The target was an XRE family transcriptional regulator from Chitinophaga, possibly just one domain of the full protein. Its binding site spanned short helices and the loops beside them. The binder was a nanobody, numbered here sequentially along its chain. All structures and binding outcomes below came from computational prediction, and none was measured.

Target sequence: MNIGKAIQTLRTKKNITQKELAEKIGITQTGLSYIETGVKHPSENSLEKIANALGSSVAFIKLASLDLDKDVPQDKRAEFDELFPDFVATMQRLLIN

Starting nanobody: QVQLVESGGGSVQAGGSLRLSCAASGTISSFKVVGWFRQAPGKEREGVAALRTSSGNTYYADSVKGRFTVSLDNAKNTVYLQMNSLKPEDTALYYCAAEPLTSVDDEKGDEFDYWGQGTQVTVSA

This is the structural model for those sequences.
Amino acid sequence: MNIGKAIQTLRTKKNITQKELAEKIGITQTGLSYIETGVKHPSENSLEKIANALGSSVAFIKLASLDLDKDVPQDKRAEFDELFPDFVATMQRLLIN
Amino acid sequence: QVQLVESGGGSVQAGGSLRLSCAASGTISSFKVVGWFRQAPGKEREGVAALRTSSGNTYYADSVKGRFTVSLDNAKNTVYLQMNSLKPEDTALYYCAAEPLTSVDDEKGDEFDYWGQGTQVTVSA
């Protein structure tokens, strides 16, 4: 899951429109759409504002958006999968709920 | 310097299709984001679609979702905008725009470094 998809999922769960979130954090609705689709990456400052507006944290959003193929070192991937066999599904459930 | 050239515009009746092309003088994949914009007479320019070249991730304006498709063909060094189910309100001058790989991402929807001259699309009722 990319970070834009995680943001979109959490925003949608909170019943906040893209327009409302964009206005609250001081960017355009199109800019937020670029972020949520992954066309553009959010700045750290915008990510902090997004997290605060959604009642979450930068750390949680980044954790929920982990790409296991890229972010878990290859020599640790087998152990990671053994310890956290449902990681992606668990993070998606936490974003929805 | 980098030049972007649009082609494929023309006149079509409502319900028809057109495919726009955006060709670059350099390598199109050397751009981070390529976008399509349109401007109708008396209106502000609006973003229509965009593509991040490294990932293939795409953006579409709500007014065109499900009707327009942006795609990249690296072999032909071209980004396309396939426009289906065209409506009279799609009538506009269409621009290709691009950001280089070296640009810093920004959260403004219309800030692109390079722009084409535009190609006219006219949709008759």
């Amino acid at each position: 899951m990319n970070i834009g998809k995680a943001i979109q999922t959490l925003r949608t769960k909170k019943n906040i429109t893209q327009k409302e979130l964009a206005e609250k954090i001081g960017i355009t609705q199109t800019g937020l759409s670029y972020i949520e689709t992954g066309v553009k990456h959010p700045s750290e400052n915008s990510l902090e504002k997004i997290a605060n507006a959604l009642g979450s944290s930068v750390a949680f959003i980044k954790l929920a958006s982990l790409d296991l193929d890229k972010d878990v070192p290859q020599d640790k991937r087998a152990e990671f999968d053994e310890l956290f066999p449902d990681f992606v599904a668990t993070m998606q459930r936490l974003l929805i709920n | 310097q980098v030049q972007l050239v649009e082609s494929g515009g023309g006149s079509v009746q409502a319900g028809g299709s057109l495919r726009l092309s955006c060709a670059a003088s350099g390598t199109i994949s050397s751009f981070k984001v390529v976008g399509w914009f349109r401007q109708a007479p008396g209106k502000e320019r609006e973003g229509v679609a965009a593509l991040r070249t490294s990932s293939g991730n795409t953006y579409y304006a709500d007014s065109v979702k499900g009707r327009f498709t942006v795609s990249l063909d690296n072999a032909k060094n071209t980004v396309y905008l396939q426009m289906n189910s065209l409506k009279p309100e799609d009538t506009a001058l269409y621009y290709c725009a691009a950001e280089p790989l070296t640009s810093v991402d920004d959260e403004k929807g219309d800030e692109f470094d390079y722009w084409g001259q535009g190609t006219q699309v006219t949709v008759s009722a």

In the starting model, the binder's CDR2 lay against the target's helical T30, S33 and Y34 and hydrogen-bonded to the loop backbone at G38 and V39. V33 of CDR1 packed on target V39 and K40. From CDR3, E99 and D106 formed salt bridges with target K40, while E107 reached target S43 and S46.

The first variant carried K108R, in CDR3, and the predicted verdict was an equivalent binder. The lysine had only grazed target T28 and K40, and the arginine kept the positive charge without settling against anything. The change was not kept.

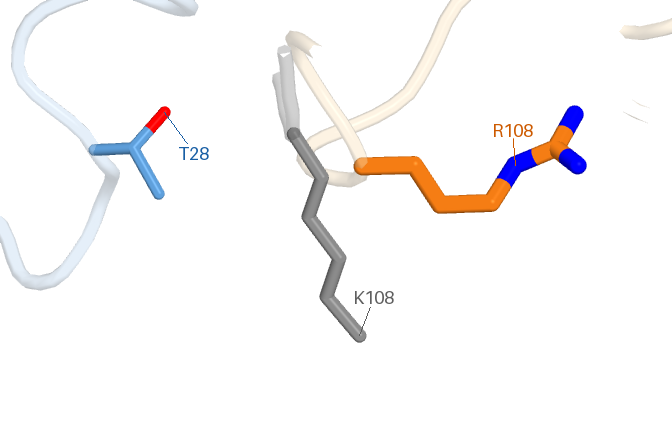
K108R near target T28, with the old side chain gray, the new one orange and target residues blue, as in all close-ups. Each close-up shows one of several predicted models, with close polar atoms joined by dashes; a bond that most other predictions lack is treated as absent in the text.

Judged against the best design so far, still the starting one, K108V made no real difference to predicted binding. The short, uncharged valine just brushed target G31. This suggested that neither the lysine's charge nor its reach mattered much, and the lysine stayed.

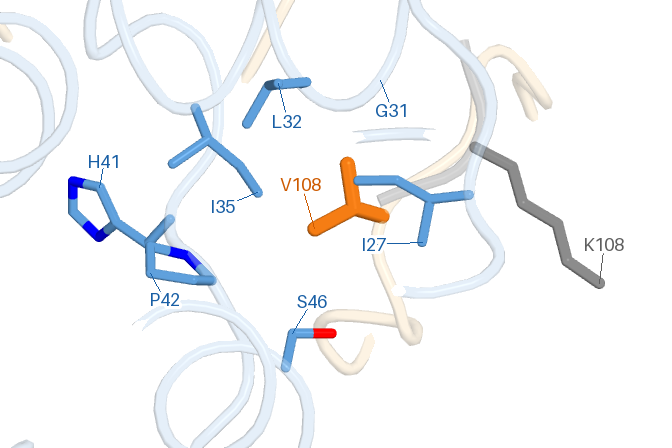
K108V near target I27, G31, I35 and P42, with the old binder overlaid on the new pose.

T58Y, in the binder's CDR2, was expected to leave affinity intact. Despite its size, tyrosine skimmed target T37 and V39 just as threonine had. Elsewhere, binder N57, E107 and D110 gained hydrogen bonds and D105 lost its bond to the target H41 backbone, with no net benefit. The change was dropped.

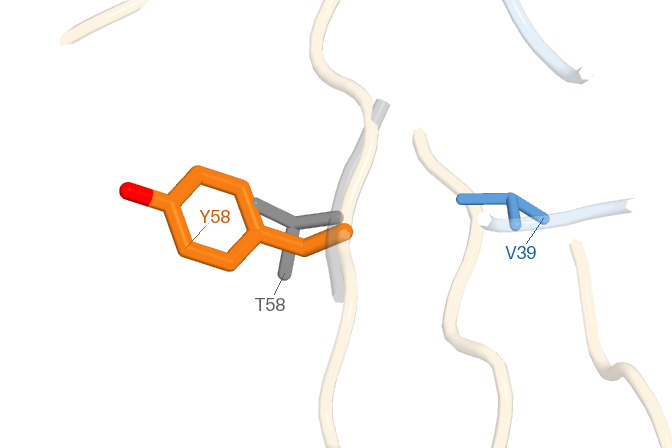
T58Y beside target V39.

The D105S variant, altered in CDR3, was predicted to bind about equally well. The aspartate had packed on target K40 and H41 and hydrogen-bonded to the H41 backbone. Serine made no lasting contact, and binder D106 lost its salt bridge to target K40. These interactions apparently contributed little, though the starting design remained the best so far.

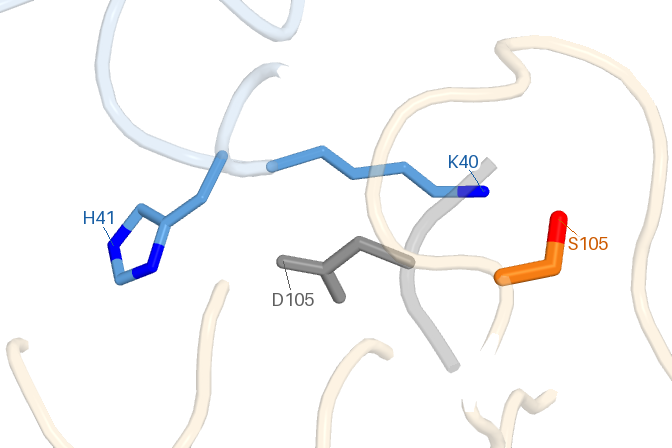
D105S beside target K40 and H41.

The predicted effect of Y59F, in CDR2, was neutral. Tyrosine had packed on target T30, S33 and Y34, and phenylalanine kept S33 and Y34. The hydroxyl and the T30 contact therefore seemed dispensable, but removing them gained nothing and tyrosine stayed.

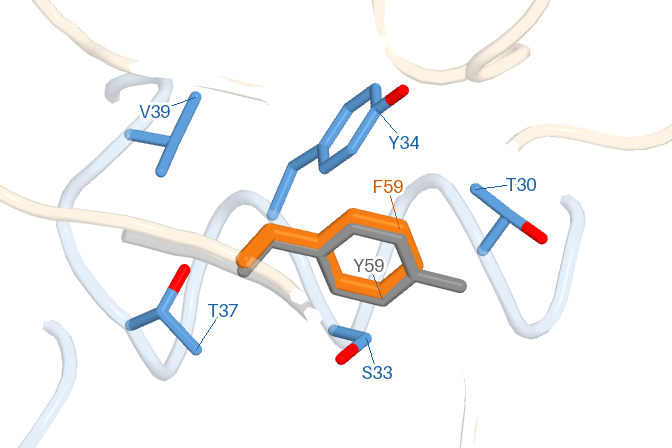
Y59F among target T30, S33, Y34, T37 and V39.

For D105K, the model gave unaltered binding. Reversing the charge removed this residue's contacts with target K40 and H41. The salt bridge from binder D106 also went, as did the bond from binder E107 to target S43. Binder E107 engaged target H41 instead, and the backbone of binder E111 bonded to target K40, perhaps compensating. The change was not adopted.

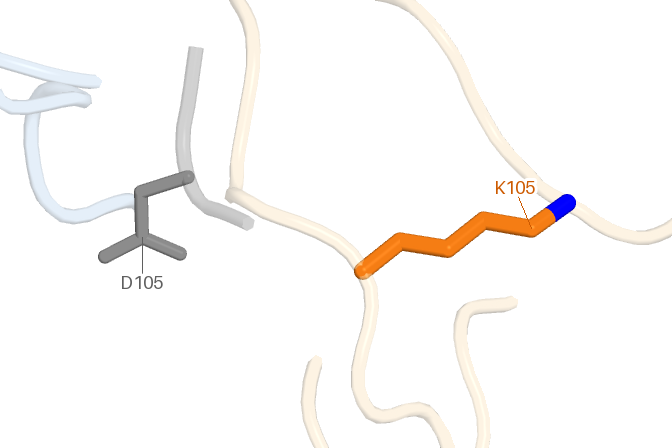
D105K, with the old binder overlaid on the new pose and no target residue near enough to draw.

Next came E107L, in CDR3, and the predicted verdict was a severely impaired binder. The glutamate had packed on target I27 and hydrogen-bonded to S43 and S46. Leucine's side chain cannot accept bonds from serine hydroxyls, a plausible cause, although the variant could not be placed reliably enough to check. Glutamate was retained.

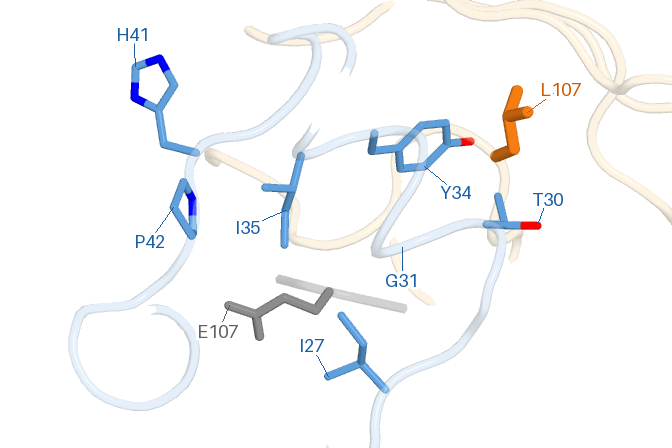
E107L near target I27, Y34, H41 and P42, with the variant overlaid on the earlier design's pose.

Compared with the best design so far, N57G in CDR2 diminished predicted binding. Asparagine had rested on target G38 and hydrogen-bonded to its backbone, whereas glycine made only glancing contact with T37 and V39. The exposed backbone of this target loop seemed to need a polar partner, and glycine may also have loosened CDR2. The change was rejected.

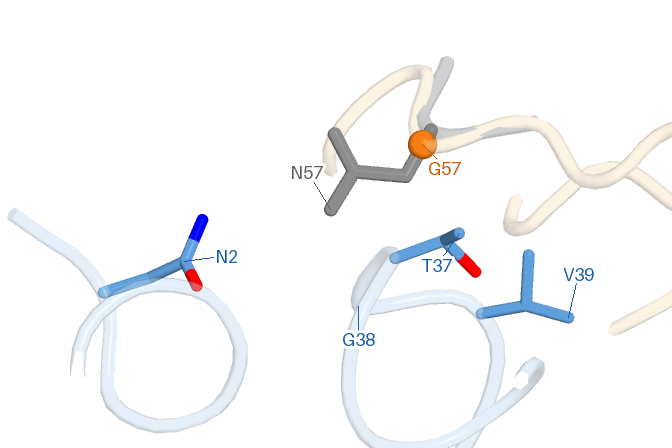
N57G beside target N2, T37, G38 and V39.

Y59L in the binder was expected to lower affinity. Leucine still packed on target Y34 and picked up T37, but lost T30 and S33. Since phenylalanine had been tolerated, a flat aromatic ring probably covered this helix face better than a branched chain could. Tyrosine stayed.

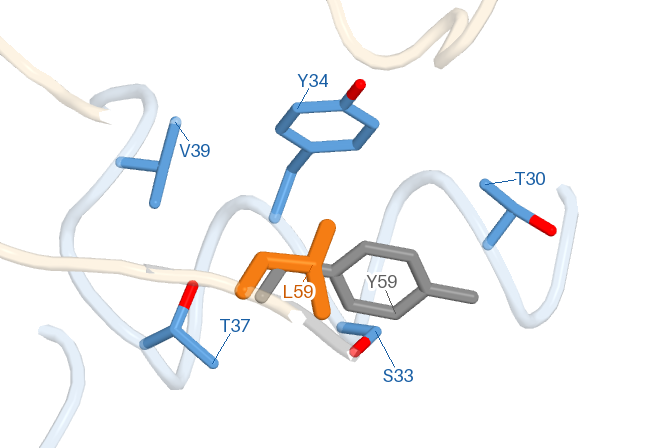
Y59L among target T30, S33, Y34, T37 and V39.

The T58R variant was computed to bind about as well as the starting design. Like threonine and tyrosine before it, arginine stayed at the fringe of target T37 and V39. The position appeared largely indifferent to size and charge, and threonine was kept.

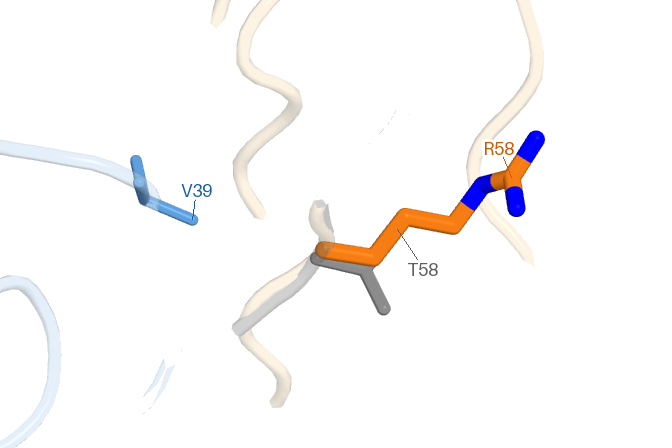
T58R beside target V39.

The effect of G109Y, in CDR3, was a predicted improvement. Glycine had offered only a backbone hydrogen bond to target Y34. Tyrosine packed among target I27, G31, I35, K40, P42 and S46 and hydrogen-bonded to S46 and to both the side chain and backbone of S43. Its own backbone now bonded to target K40. The pocket's nonpolar lining and serines plausibly suited a ring tipped with a hydroxyl.

Nearby, binder D110 gained a hydrogen bond to target T28 and packing on T28 and T30, while binder D105 and D106 lost their bonds to target H41 and K40. This variant became the best design so far.

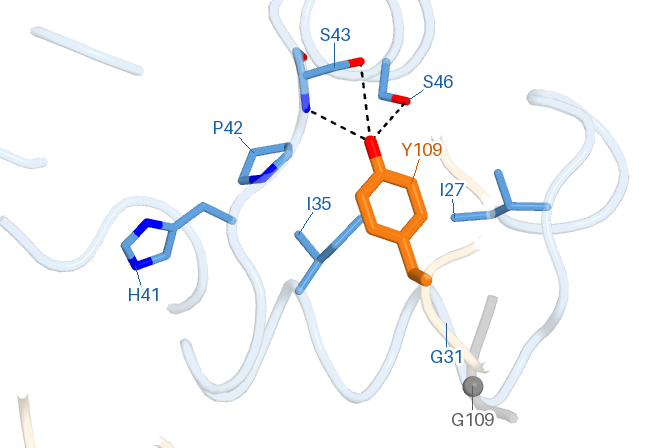
G109Y among target I27, G31, I35, P42, S43 and S46, with the old binder overlaid on the new pose.

For R52P, in CDR2, the model gave greatly impaired binding. Arginine had packed on target V39 and H41, hydrogen-bonding to the V39 backbone and to H41. Proline, which cannot donate such bonds and restricts the backbone, held no stable contact. Binder N57 also lost target G38, and binder V33 lost K40, suggesting that the wider grip on this loop depended on arginine. New packing by binder F37 and A50 did not make up for it, and the change was discarded.

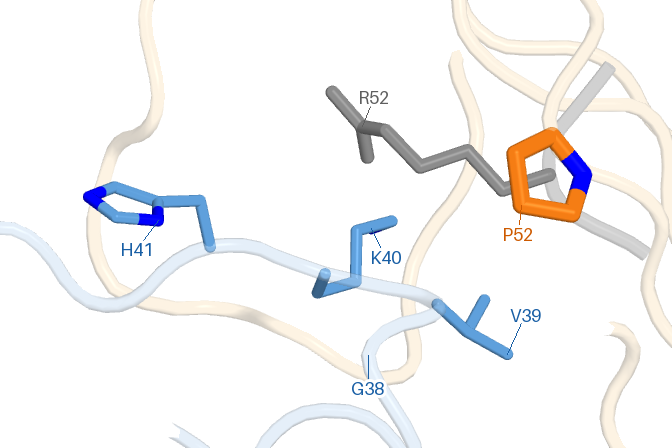
R52P beside target G38, V39, K40 and H41.

The next variant was Y109I, with a predicted verdict of impaired binding. Isoleucine kept the packing on target G31, I35 and K40 and the backbone bond to K40, but no longer reached I27, P42, S43 or S46. Hydrophobic bulk alone seemed insufficient without tyrosine's length and hydroxyl, so Y109 stayed.

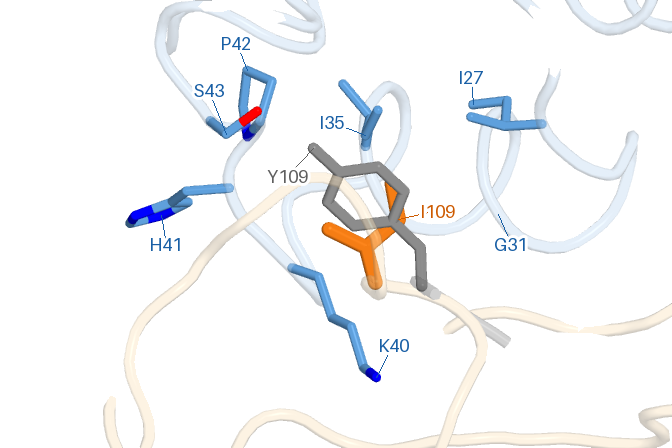
Y109I among target I27, G31, I35, K40, P42 and S43.

Judged against the best design so far, A50V in CDR2 improved predicted binding. In that design, alanine had only just reached target Y34 and V39, whereas valine packed against both, probably filling a small hydrophobic gap. Binder Y59 also gained packing on target V39, although binder V33 lost it and Y109 stopped packing on target K40. A50V was carried forward alongside G109Y.

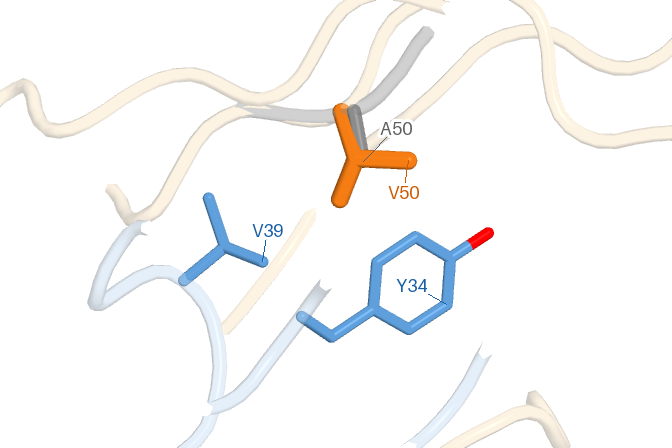
A50V beside target Y34 and V39.

K108Y in the binder was expected to lower affinity sharply. The lysine had made only slight contact with target K40, and the variant yielded no trustworthy bound arrangement, so the contacts did not explain the loss. Arginine and valine had been tolerated in the starting design, so an aromatic ring next to Y109 may have upset the loop. Lysine was retained.

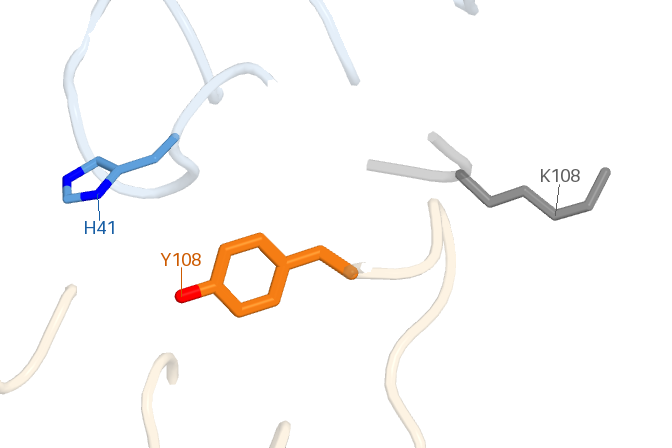
K108Y near target H41, with the variant overlaid on the earlier design's pose.

The Y109G variant was predicted to bind worse. Restoring glycine emptied the pocket and left only the old backbone bond to target Y34. Binder D105 and D106 regained their bonds to target H41 and K40, but binder R52 and E107 lost theirs to H41 and N45. The recovered contacts seemed a poor substitute for tyrosine, which stayed.

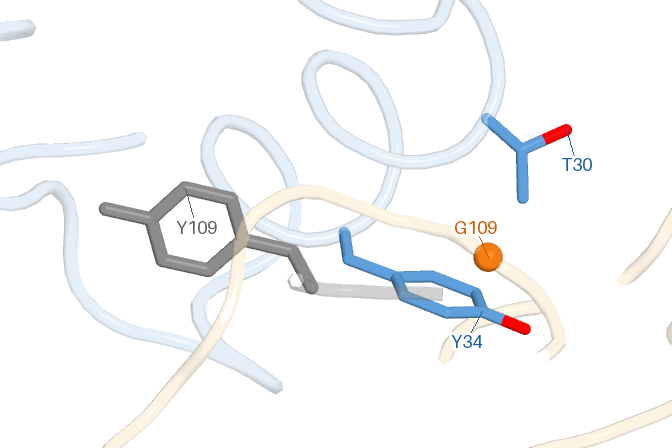
Y109G near target T30 and Y34, with the old binder overlaid on the new pose.

The effect of Y109S on predicted binding was a reduction. Serine sat against target T30 and Y34, bonding to Y34 through its backbone, rather than entering the pocket. Binder E107 lost its bonds to target S43 and N45, and binder R52 gave way to D105 as the hydrogen-bond partner of target H41. A hydroxyl apparently needed the ring to carry it into place, and the change was dropped.

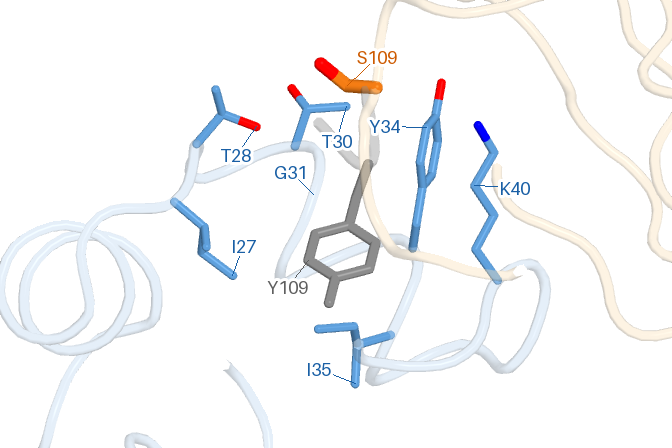
Y109S near target I27, T28, T30, G31, Y34 and I35.

For F112Y, in CDR3, the model gave heavily impaired binding. Phenylalanine had packed on target K40, and the tyrosine variant could not be positioned with confidence. The added hydroxyl may have lacked room or a bonding partner, but no contacts were available to confirm this. Phenylalanine was kept.

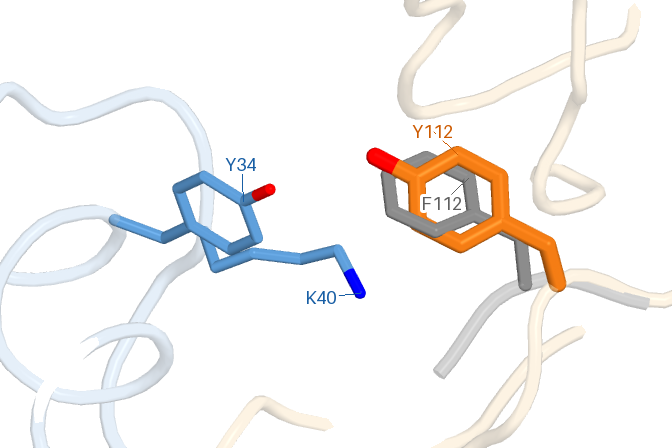
F112Y beside target Y34 and K40.

The best design overall combined A50V and G109Y. It was predicted to bind far better than the starting nanobody, with moderate confidence in the modelled interface.

Final nanobody: QVQLVESGGGSVQAGGSLRLSCAASGTISSFKVVGWFRQAPGKEREGVAVLRTSSGNTYYADSVKGRFTVSLDNAKNTVYLQMNSLKPEDTALYYCAAEPLTSVDDEKYDEFDYWGQGTQVTVSA

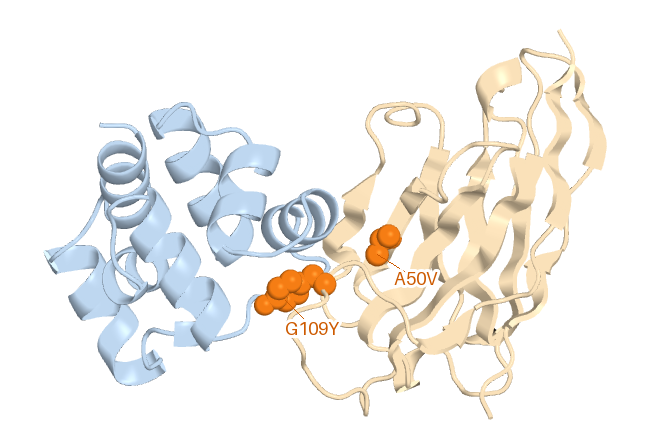
The final complex, with the target pale blue, the binder pale orange and side chains that differ from the start as orange spheres.

The predictions favored tyrosine at binder position 109, filling the pocket of target I27, G31, I35 and P42 and bonding to S43 and S46. Glycine, serine and isoleucine all fell short. They also favored valine at 50 against target Y34 and V39, and an aromatic ring at 59 along the helix. Binder R52 and N57 supplied hydrogen bonds to the target's G38 to H41 loop, and E107 supplied an acceptor for S43 and N45. Target K40 was held by binder V33, E99, the E111 backbone and F112, and T28 by binder D110, though of these only F112 was varied.

Binder positions 58 and 105 tolerated the changes tried without predicted gain, as did 108 for arginine and valine. The predictions argued against proline at 52, glycine at 57, leucine at 59 or 107, and tyrosine at 108 or 112.